# Nanobody variants against a Eubacteriales nucleotidyltransferase domain-containing protein

The starting design is a nanobody that lies across the strands of its target, a nucleotidyltransferase domain-containing protein from Eubacteriales, and reaches the neighbouring loops and helices.

Starting design: EVQLLESGGGEVQPGGSLRLSCAASGFTLSSSRIHWYRQAPGKQREWVSTILRSGSTFYAESVKGRFTISRDNAKNTLYLQMSSLRAEDTAVYYCARSWDGEGEPDVWGQGTLVTVKP

Target: MNVNSFNKEIDYIKKQLIEKFNPKEIILFGSVAKGIFREDSDIDLCIIKDTMNKRELLTNIYVNIESNIPFDLVLYTNEEWNNCINDKSSFAYSIINTGVKIYG

Structure prediction before any mutation:
């Protein structure tokens, strides 16, 4: 698996997410966002989207998004995200400061 | 009932090491995002480390390179290996679970105290 294959797969996942779920933002984070690519690397995505039922939304995303590379999701509503990214002691702060916004 | 129980805290000299454990019951660790947080006296609780369902790991800048989060799925147990400990690492350490994909934790352990003597 090379850098072109990772970028192509990220774009494929991104397009499906936008088309099917219309999220507010998508942020790529983790080792791939830092440009570190390994054969066993996962794609880590943070999605900002309002929902009344996070579990249902996540289930629907995992069922409907196709990928040849394993990916993992972190979901925040817009209010949660805005509250957390201003807190230097939060996981969300780490995501926004080490990740790459790829949509929104 | 979903529960998290931390252990392994204690007193240690600066530069020393400790391994914290967090035993999970009522759910499978690998099905959730699991975190370590800590709270020093008089301070707000702060994020330390996270392991995702995929096994990807993340660390607060203050502990990066010194702490390692891991899990043993067969034992349903989360670990935090701490090394090169400093006085500022003194805190009550908590493990916490976020339900699948949620950003904020919904289940917390009772905590285990780590004291790094000056």
């Amino acid at each position: 698996m090379n850098v072109n294959s990772f970028n192509k797969e990220i774009d494929y996942i991104k397009k499906q997410l936008i088309e099917k779920f219309n999220p507010k933002e998508i942020i790529l984070f983790g080792s791939v966002a830092k440009g570190i690519f390994r054969e066993d690397s996962d794609i880590d995505l943070c999605i900002i989207k309002d929902t009344m039922n996070k579990r249902e939304l996540l289930t629907n995303i995992y069922v409907n998004i196709e990928s040849n590379i394993p990916f993992d999701l972190v979901l925040y509503t817009n209010e949660e995200w805005n509250n957390c990214i201003n807190d230097k002691s939060s996981f969300a702060y780490s995501i926004i400061n080490t990740g790459v916004k790829i949509y929104g | 009932e979903v529960q998290l129980l931390e252990s392994g805290g204690g007193e240690v000299q600066p530069g020393g090491s400790l391994r914290l454990s967090c035993a999970a019951s009522g759910f499978t660790l690998s099905s959730s995002r699991i975190h370590w947080y800590r709270q020093a006296p008089g301070k707000q609780r702060e994020w330390v480390s996270t392991i995702l369902r995929s096994g990807s790991t993340f660390y607060a800048e203050s502990v990066k390179g010194r702490f390692t989060i891991s899990r043993d799925n067969a034992k349903n147990t989360l670990y935090l290996q701490m090394s090169s400990l400093r006085a500022e690492d003194t805190a009550v350490y908590y493990c916490a679970r976020s339900w699948d994909g949620e950003g904020e934790p919904d289940v917390w352990g009772q905590g285990t105290l780590v004291t790094v003597k000056p």

Numbering is sequential along each chain and follows no antibody scheme. The binder's CDR2 faces target Asp42, Asp44 and Asp72, while CDR3 forms backbone hydrogen bonds with target Leu75. Framework Trp47 rests against target Ser90, Phe91 and Ser94. All structures and effects here come from computational prediction, with nothing measured in a laboratory. Each round makes one binder mutation in the working design, the best-ranked sequence so far.

## Round 1: Thr50 to Tyr

Thr50 in CDR2, which touches target Phe91, becomes tyrosine. Predicted binding is unchanged, and threonine stays. Tyrosine also meets Phe91, and binder His35 joins it, but binder Trp47 loses contacts with that loop, so gains and losses may cancel.

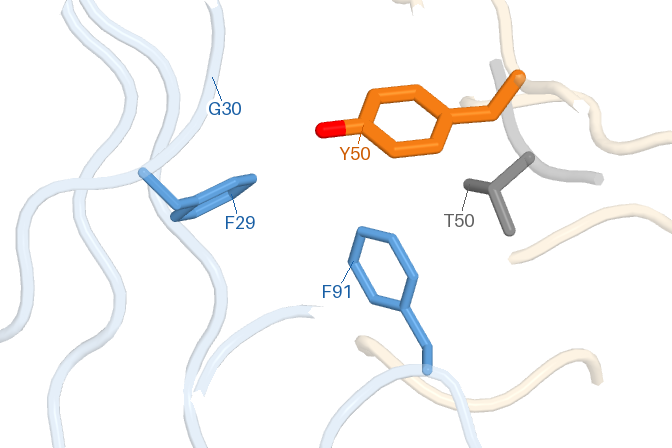
Thr50 to Tyr, with the old side chain gray, the new one orange, and target Phe29, Gly30 and Phe91 blue. Only one of the repeated predictions is pictured each time, with dashes for its possible hydrogen bonds; a bond that most other predictions lack is treated as absent in the text.

## Round 2: Gly101 to Leu

Leucine replaces Gly101 in CDR3, whose backbone bonds to that of target Leu75. The variant ranks worse and is dropped. It cannot be placed reliably on the target, so its contacts are unknown; possibly the close backbone pairing leaves little room for a side chain.

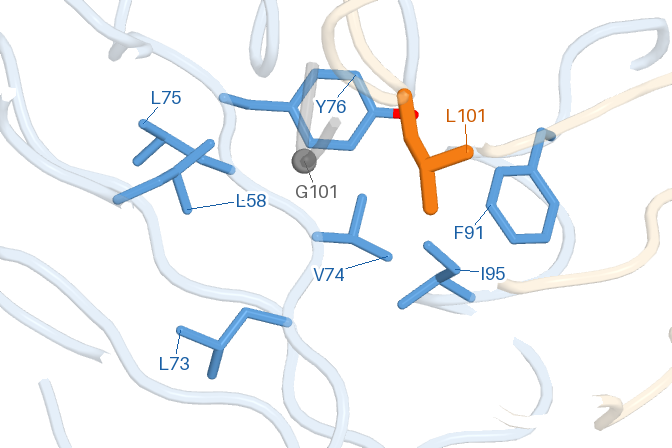
Gly101 to Leu, overlaid on the earlier pose, near target Leu58, Leu73, Val74 and Leu75.

## Round 3: Phe58 to Gly

Phe58 in CDR2 covers target Phe29, Gly30 and Phe91 and is cut back to glycine. The ranking holds about level, and phenylalanine is retained. Glycine only grazes target Lys34, suggesting that the ring contributes less than its contacts imply.

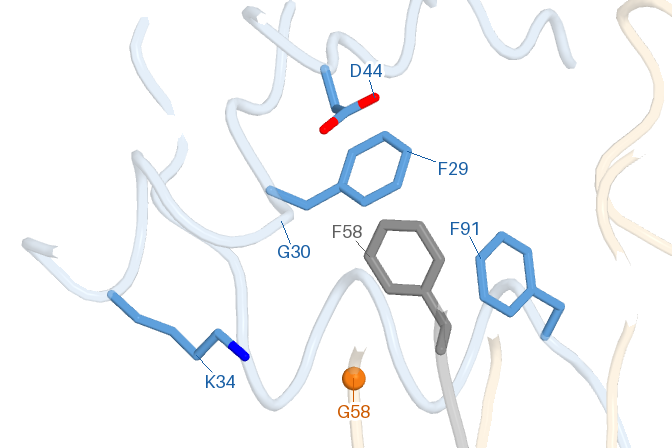
Phe58 to Gly, with target Phe29, Gly30, Lys34 and Phe91.

## Round 4: Gly103 to Pro

Gly103 in CDR3, another backbone partner of target Leu75, becomes proline. The modelled interface improves, and Pro103 enters the working design. Proline gives up that bond but lays its ring against target Val74 and Tyr76. Nonpolar packing and a stiffer loop probably outweigh the loss.

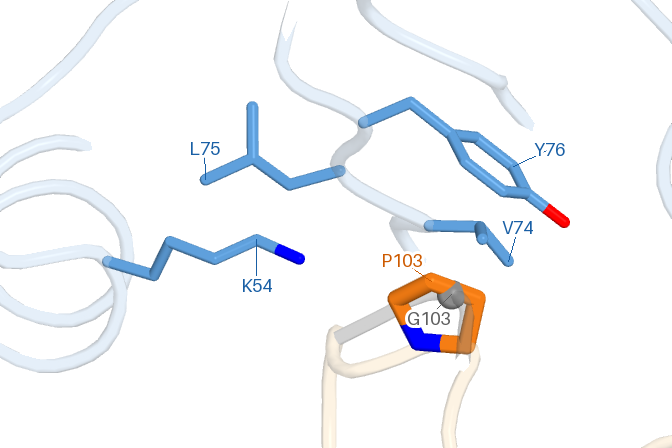
Gly103 to Pro, beside target Val74, Leu75 and Tyr76.

## Round 5: Thr50 to Leu

Leucine takes the place of Thr50, next to target Phe91. The predicted effect is negative, so threonine remains. Leucine still touches Phe91, but binder Arg53 loses its packing against target Asp72, hinting that extra bulk disturbs CDR2.

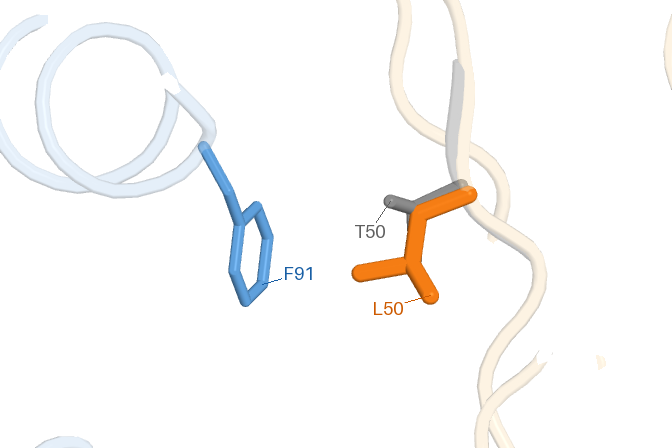
Thr50 to Leu, next to target Phe91.

## Round 6: Pro103 to Tyr

Pro103, resting on target Val74 and Tyr76, is exchanged for tyrosine. Predicted binding is reduced, and proline is kept. Tyrosine reaches target Tyr76 and Glu80 but leaves Val74, while binder Ser54 loses contact with target Asp42 and Asp44. The compact, constrained proline appears to fit better.

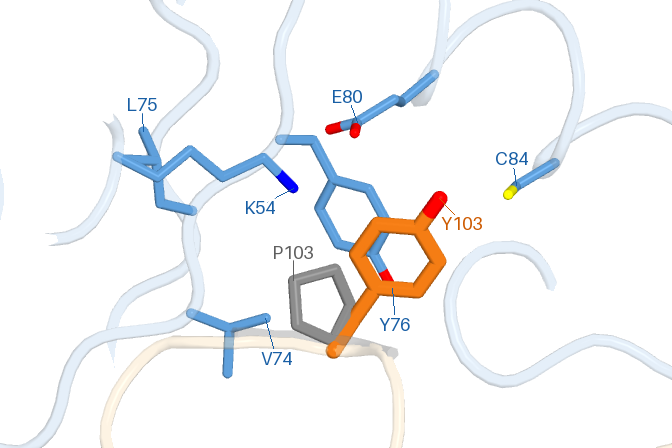
Pro103 to Tyr, with target Val74, Tyr76 and Glu80.

## Round 7: Trp99 to Tyr

Trp99 in CDR3 lies against target Arg55 and is mutated to tyrosine. The predicted effect is neutral, and tryptophan stays. Tyrosine keeps the contact, consistent with either aromatic ring suiting the arginine's flat, charged group.

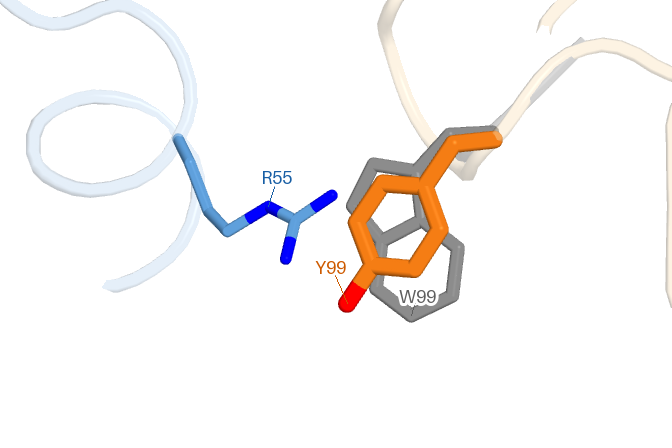
Trp99 to Tyr, beside target Arg55.

## Round 8: Thr50 to Tyr

Tyrosine again replaces Thr50 beside target Phe91, now with binder Pro103 present. This variant ranks worse and is set aside. The Phe91 contact persists, but packing is lost between binder Arg33 and target Val74, and between binder Arg53 and target Asp72. Given the neutral first round and the leucine result, bulk here seems harder to accommodate once Pro103 is in place.

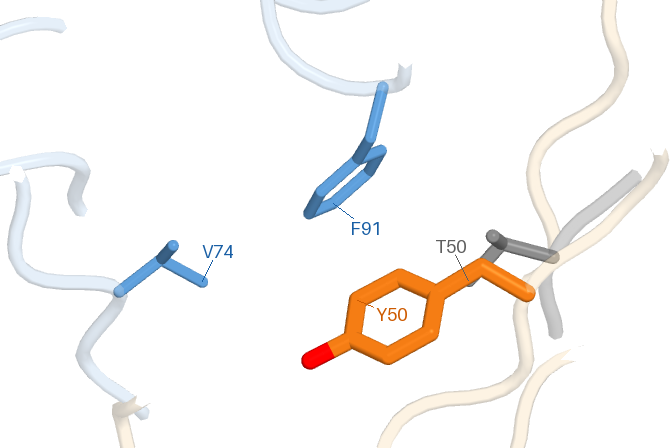
Thr50 to Tyr, with target Val74 and Phe91.

## Round 9: Tyr59 to Leu

Tyr59 in CDR2, which only brushes target Ser94, becomes leucine. The modelled interface is essentially unchanged, and the mutation is not adopted. Leucine is similarly remote from the target, which probably explains the indifference.

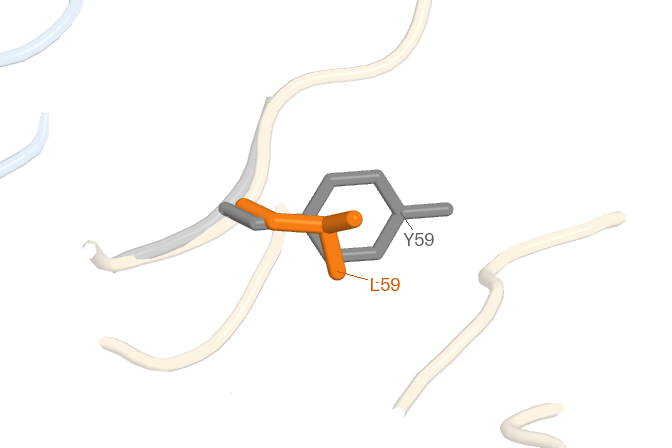
Tyr59 to Leu, with no target residue near enough to draw.

## Round 10: Phe58 to Arg

Arginine replaces Phe58, which now contacts target Phe29, Gly30, Phe91 and Ser94. The modelled interface deteriorates sharply, and phenylalanine stays. Arginine forms a salt bridge with target Asp44, but the binder shifts, and its Glu46 and Trp47 lose their hydrogen bonds to target Ser89. Since glycine was tolerated earlier, the long, charged side chain is a likelier cause than the missing ring.

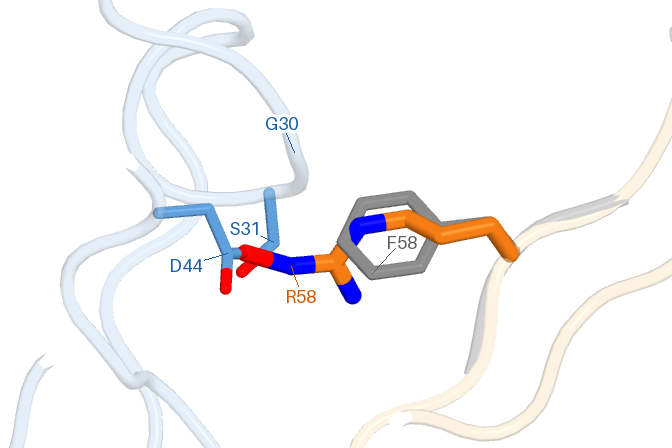
Phe58 to Arg, with the previous binder overlaid on the new pose, near target Gly30, Ser31 and Asp44.

## Round 11: Asp100 to Pro

Asp100 in CDR3, which touches and hydrogen-bonds to target Tyr62, becomes proline. Predicted binding is improved, and Pro100 is carried forward. Proline makes only glancing contact with target Leu58 and Tyr62, while binder Glu102 switches its salt bridge from target Lys54 to Arg55. Proline's own contacts do not explain the gain, which may come from restraining the loop.

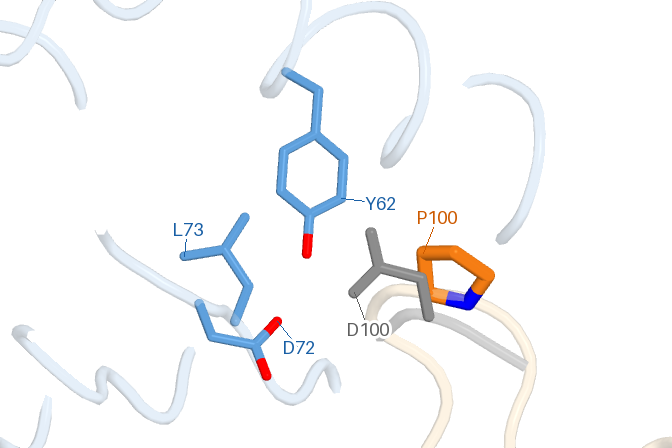
Asp100 to Pro, with target Tyr62, Asp72 and Leu73.

## Round 12: Arg33 to Tyr

Arg33 in CDR1 forms a salt bridge with target Asp72, bonds to the target's Leu73 backbone and touches its Val74 and Phe91. With tyrosine in its place, the variant ranks better and becomes the working design. Tyrosine hydrogen-bonds to Asp72 and the Leu73 backbone and packs against both residues. Binder Leu52 and Ser54 also gain contacts with Asp72, and binder Trp47 regains its backbone bond to target Ser89. A rigid ring with a polar tip may suit this strand better than a flexible charge.

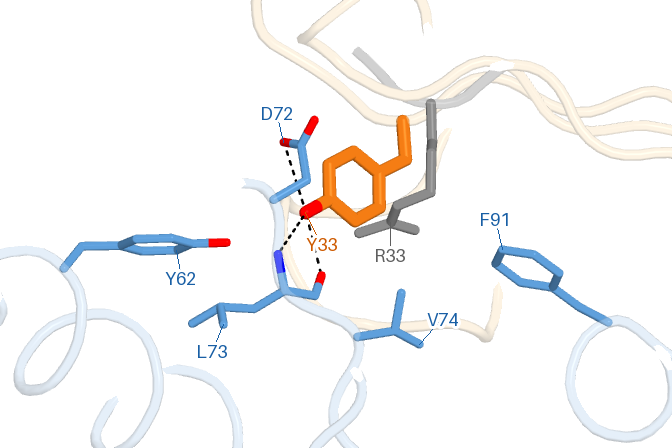
Arg33 to Tyr, with target Asp72, Leu73, Val74 and Phe91.

## Round 13: Trp99 to Tyr

Trp99, now against target Arg55 and Leu58, is again changed to tyrosine. The two designs rank about equally, so tryptophan remains. Tyrosine preserves both contacts and adds a hydrogen bond to target Thr59, perhaps offset by lost packing between binder Pro100 and target Tyr62.

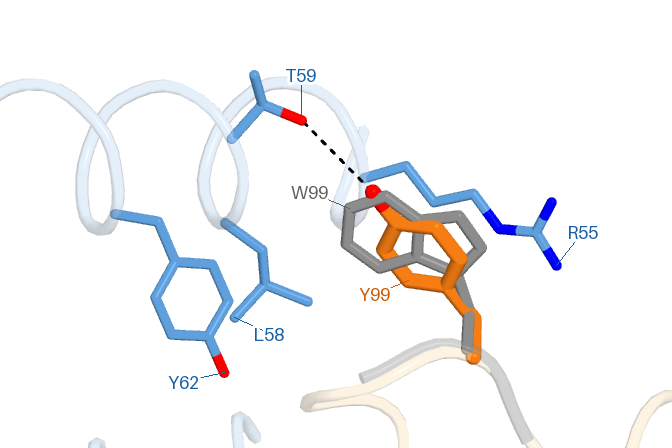
Trp99 to Tyr, with target Arg55, Leu58, Thr59 and Tyr62.

## Round 14: Gly101 to Asp

Aspartate replaces Gly101, still paired with the backbone of target Leu75. Predicted binding is greatly reduced, and glycine is kept. In a shifted pose, aspartate leaves Leu75, contacts target Lys54 and forms a salt bridge with target Arg55. Together with the leucine result, this suggests that the position needs glycine's small size or backbone freedom.

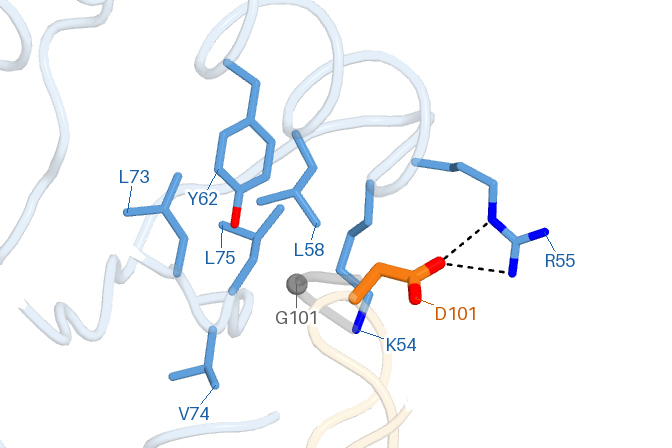
Gly101 to Asp, with target Lys54, Arg55 and Leu75.

## Round 15: Pro100 to Gly

Pro100, which by now packs against target Tyr62 and accepts a backbone hydrogen bond from it, becomes glycine. The predicted effect is negative, so proline stays. Glycine scarcely reaches target Leu58 and Tyr62. Proline has outranked both aspartate and glycine, supporting the idea that rigidity helps here.

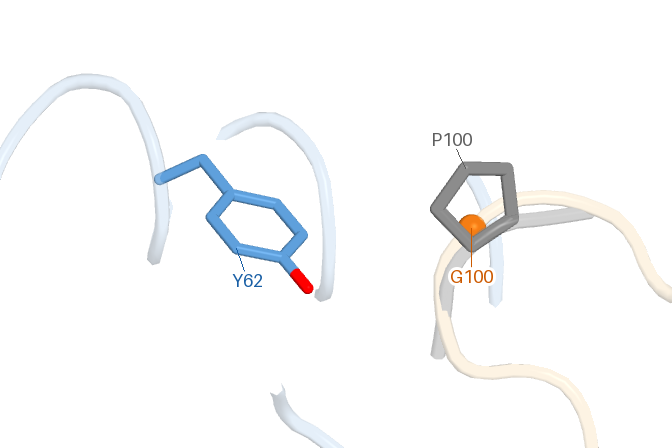
Pro100 to Gly, beside target Tyr62.

## Round 16: Leu52 to Arg

Leu52 in CDR2, lying against target Asp72, is mutated to arginine. The variant ranks far worse and is discarded. On the target, arginine forms a salt bridge with Asp44, bonds to the Leu73 backbone and touches Phe29 and Asp72. However, binder Tyr33, Thr50 and Ser54 all lose interactions, so the longer side chain may crowd its neighbours.

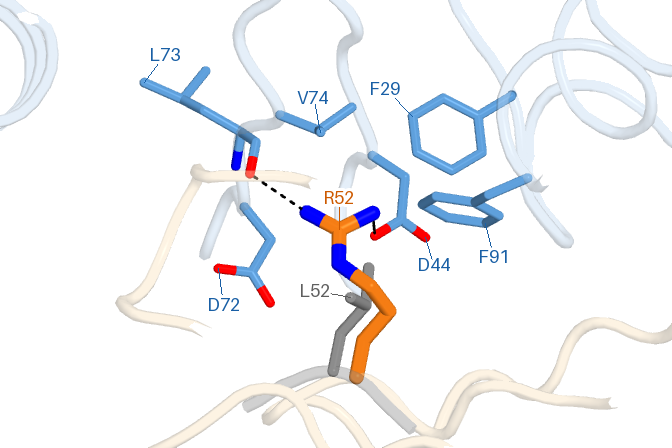
Leu52 to Arg, with target Phe29, Asp44, Asp72 and Leu73.

## Round 17: Glu102 to Gly

Glycine replaces Glu102 in CDR3, which lies along target Lys54 and forms a salt bridge with target Arg55. The modelled interface deteriorates, and glutamate is retained. Glycine merely skims target Leu58, and binder Pro100 loses its contacts with target Tyr62. The missing charge pair and a looser loop may both contribute.

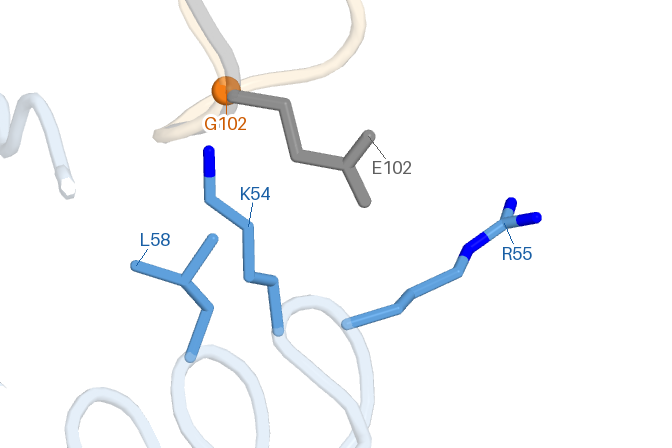
Glu102 to Gly, with target Lys54, Arg55 and Leu58.

## The final design

The best design carries Gly103 to Pro, Asp100 to Pro and Arg33 to Tyr. It ranks far better than the start, and its interface is predicted with confidence.

Final design: EVQLLESGGGEVQPGGSLRLSCAASGFTLSSSYIHWYRQAPGKQREWVSTILRSGSTFYAESVKGRFTISRDNAKNTLYLQMSSLRAEDTAVYYCARSWPGEPEPDVWGQGTLVTVKP

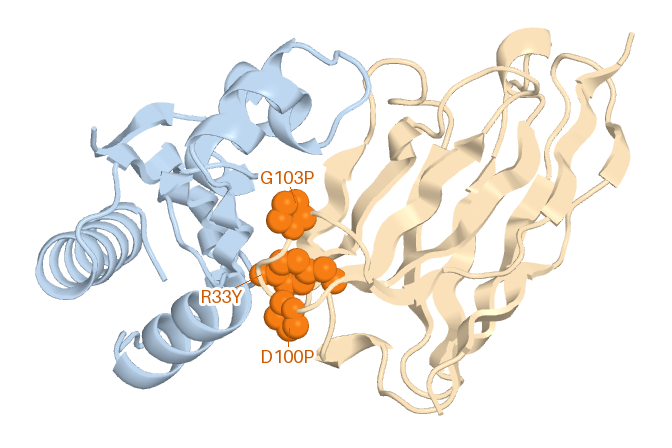
The final complex, with the target pale blue, the binder pale orange and side chains that differ from the start as orange spheres.

The predictions favor a binder that fits closely along the target strand from Asp72 to Tyr76. On the binder, that means tyrosine at 33 for packing and hydrogen bonding, glycine at 101 for backbone pairing, and prolines at 100 and 103, probably to hold CDR3 in shape. Target Arg55 is well matched by glutamate at binder position 102 and either tryptophan or tyrosine at 99. Binder Trp47 covers the loop around target Phe91, although no mutation tests its importance.

The predictions disfavor enlarging binder Thr50 once Pro103 is present, adding a side chain at 101, placing tyrosine at 103, or using glycine at 100 or 102. Binder positions 58 and 59 tolerate some change, but arginine at 52 or 58 and aspartate at 101 carry large predicted penalties. Each of these three forms a new salt bridge while disrupting existing contacts, so preserving the fit appears to matter more than pairing with every charge on this target.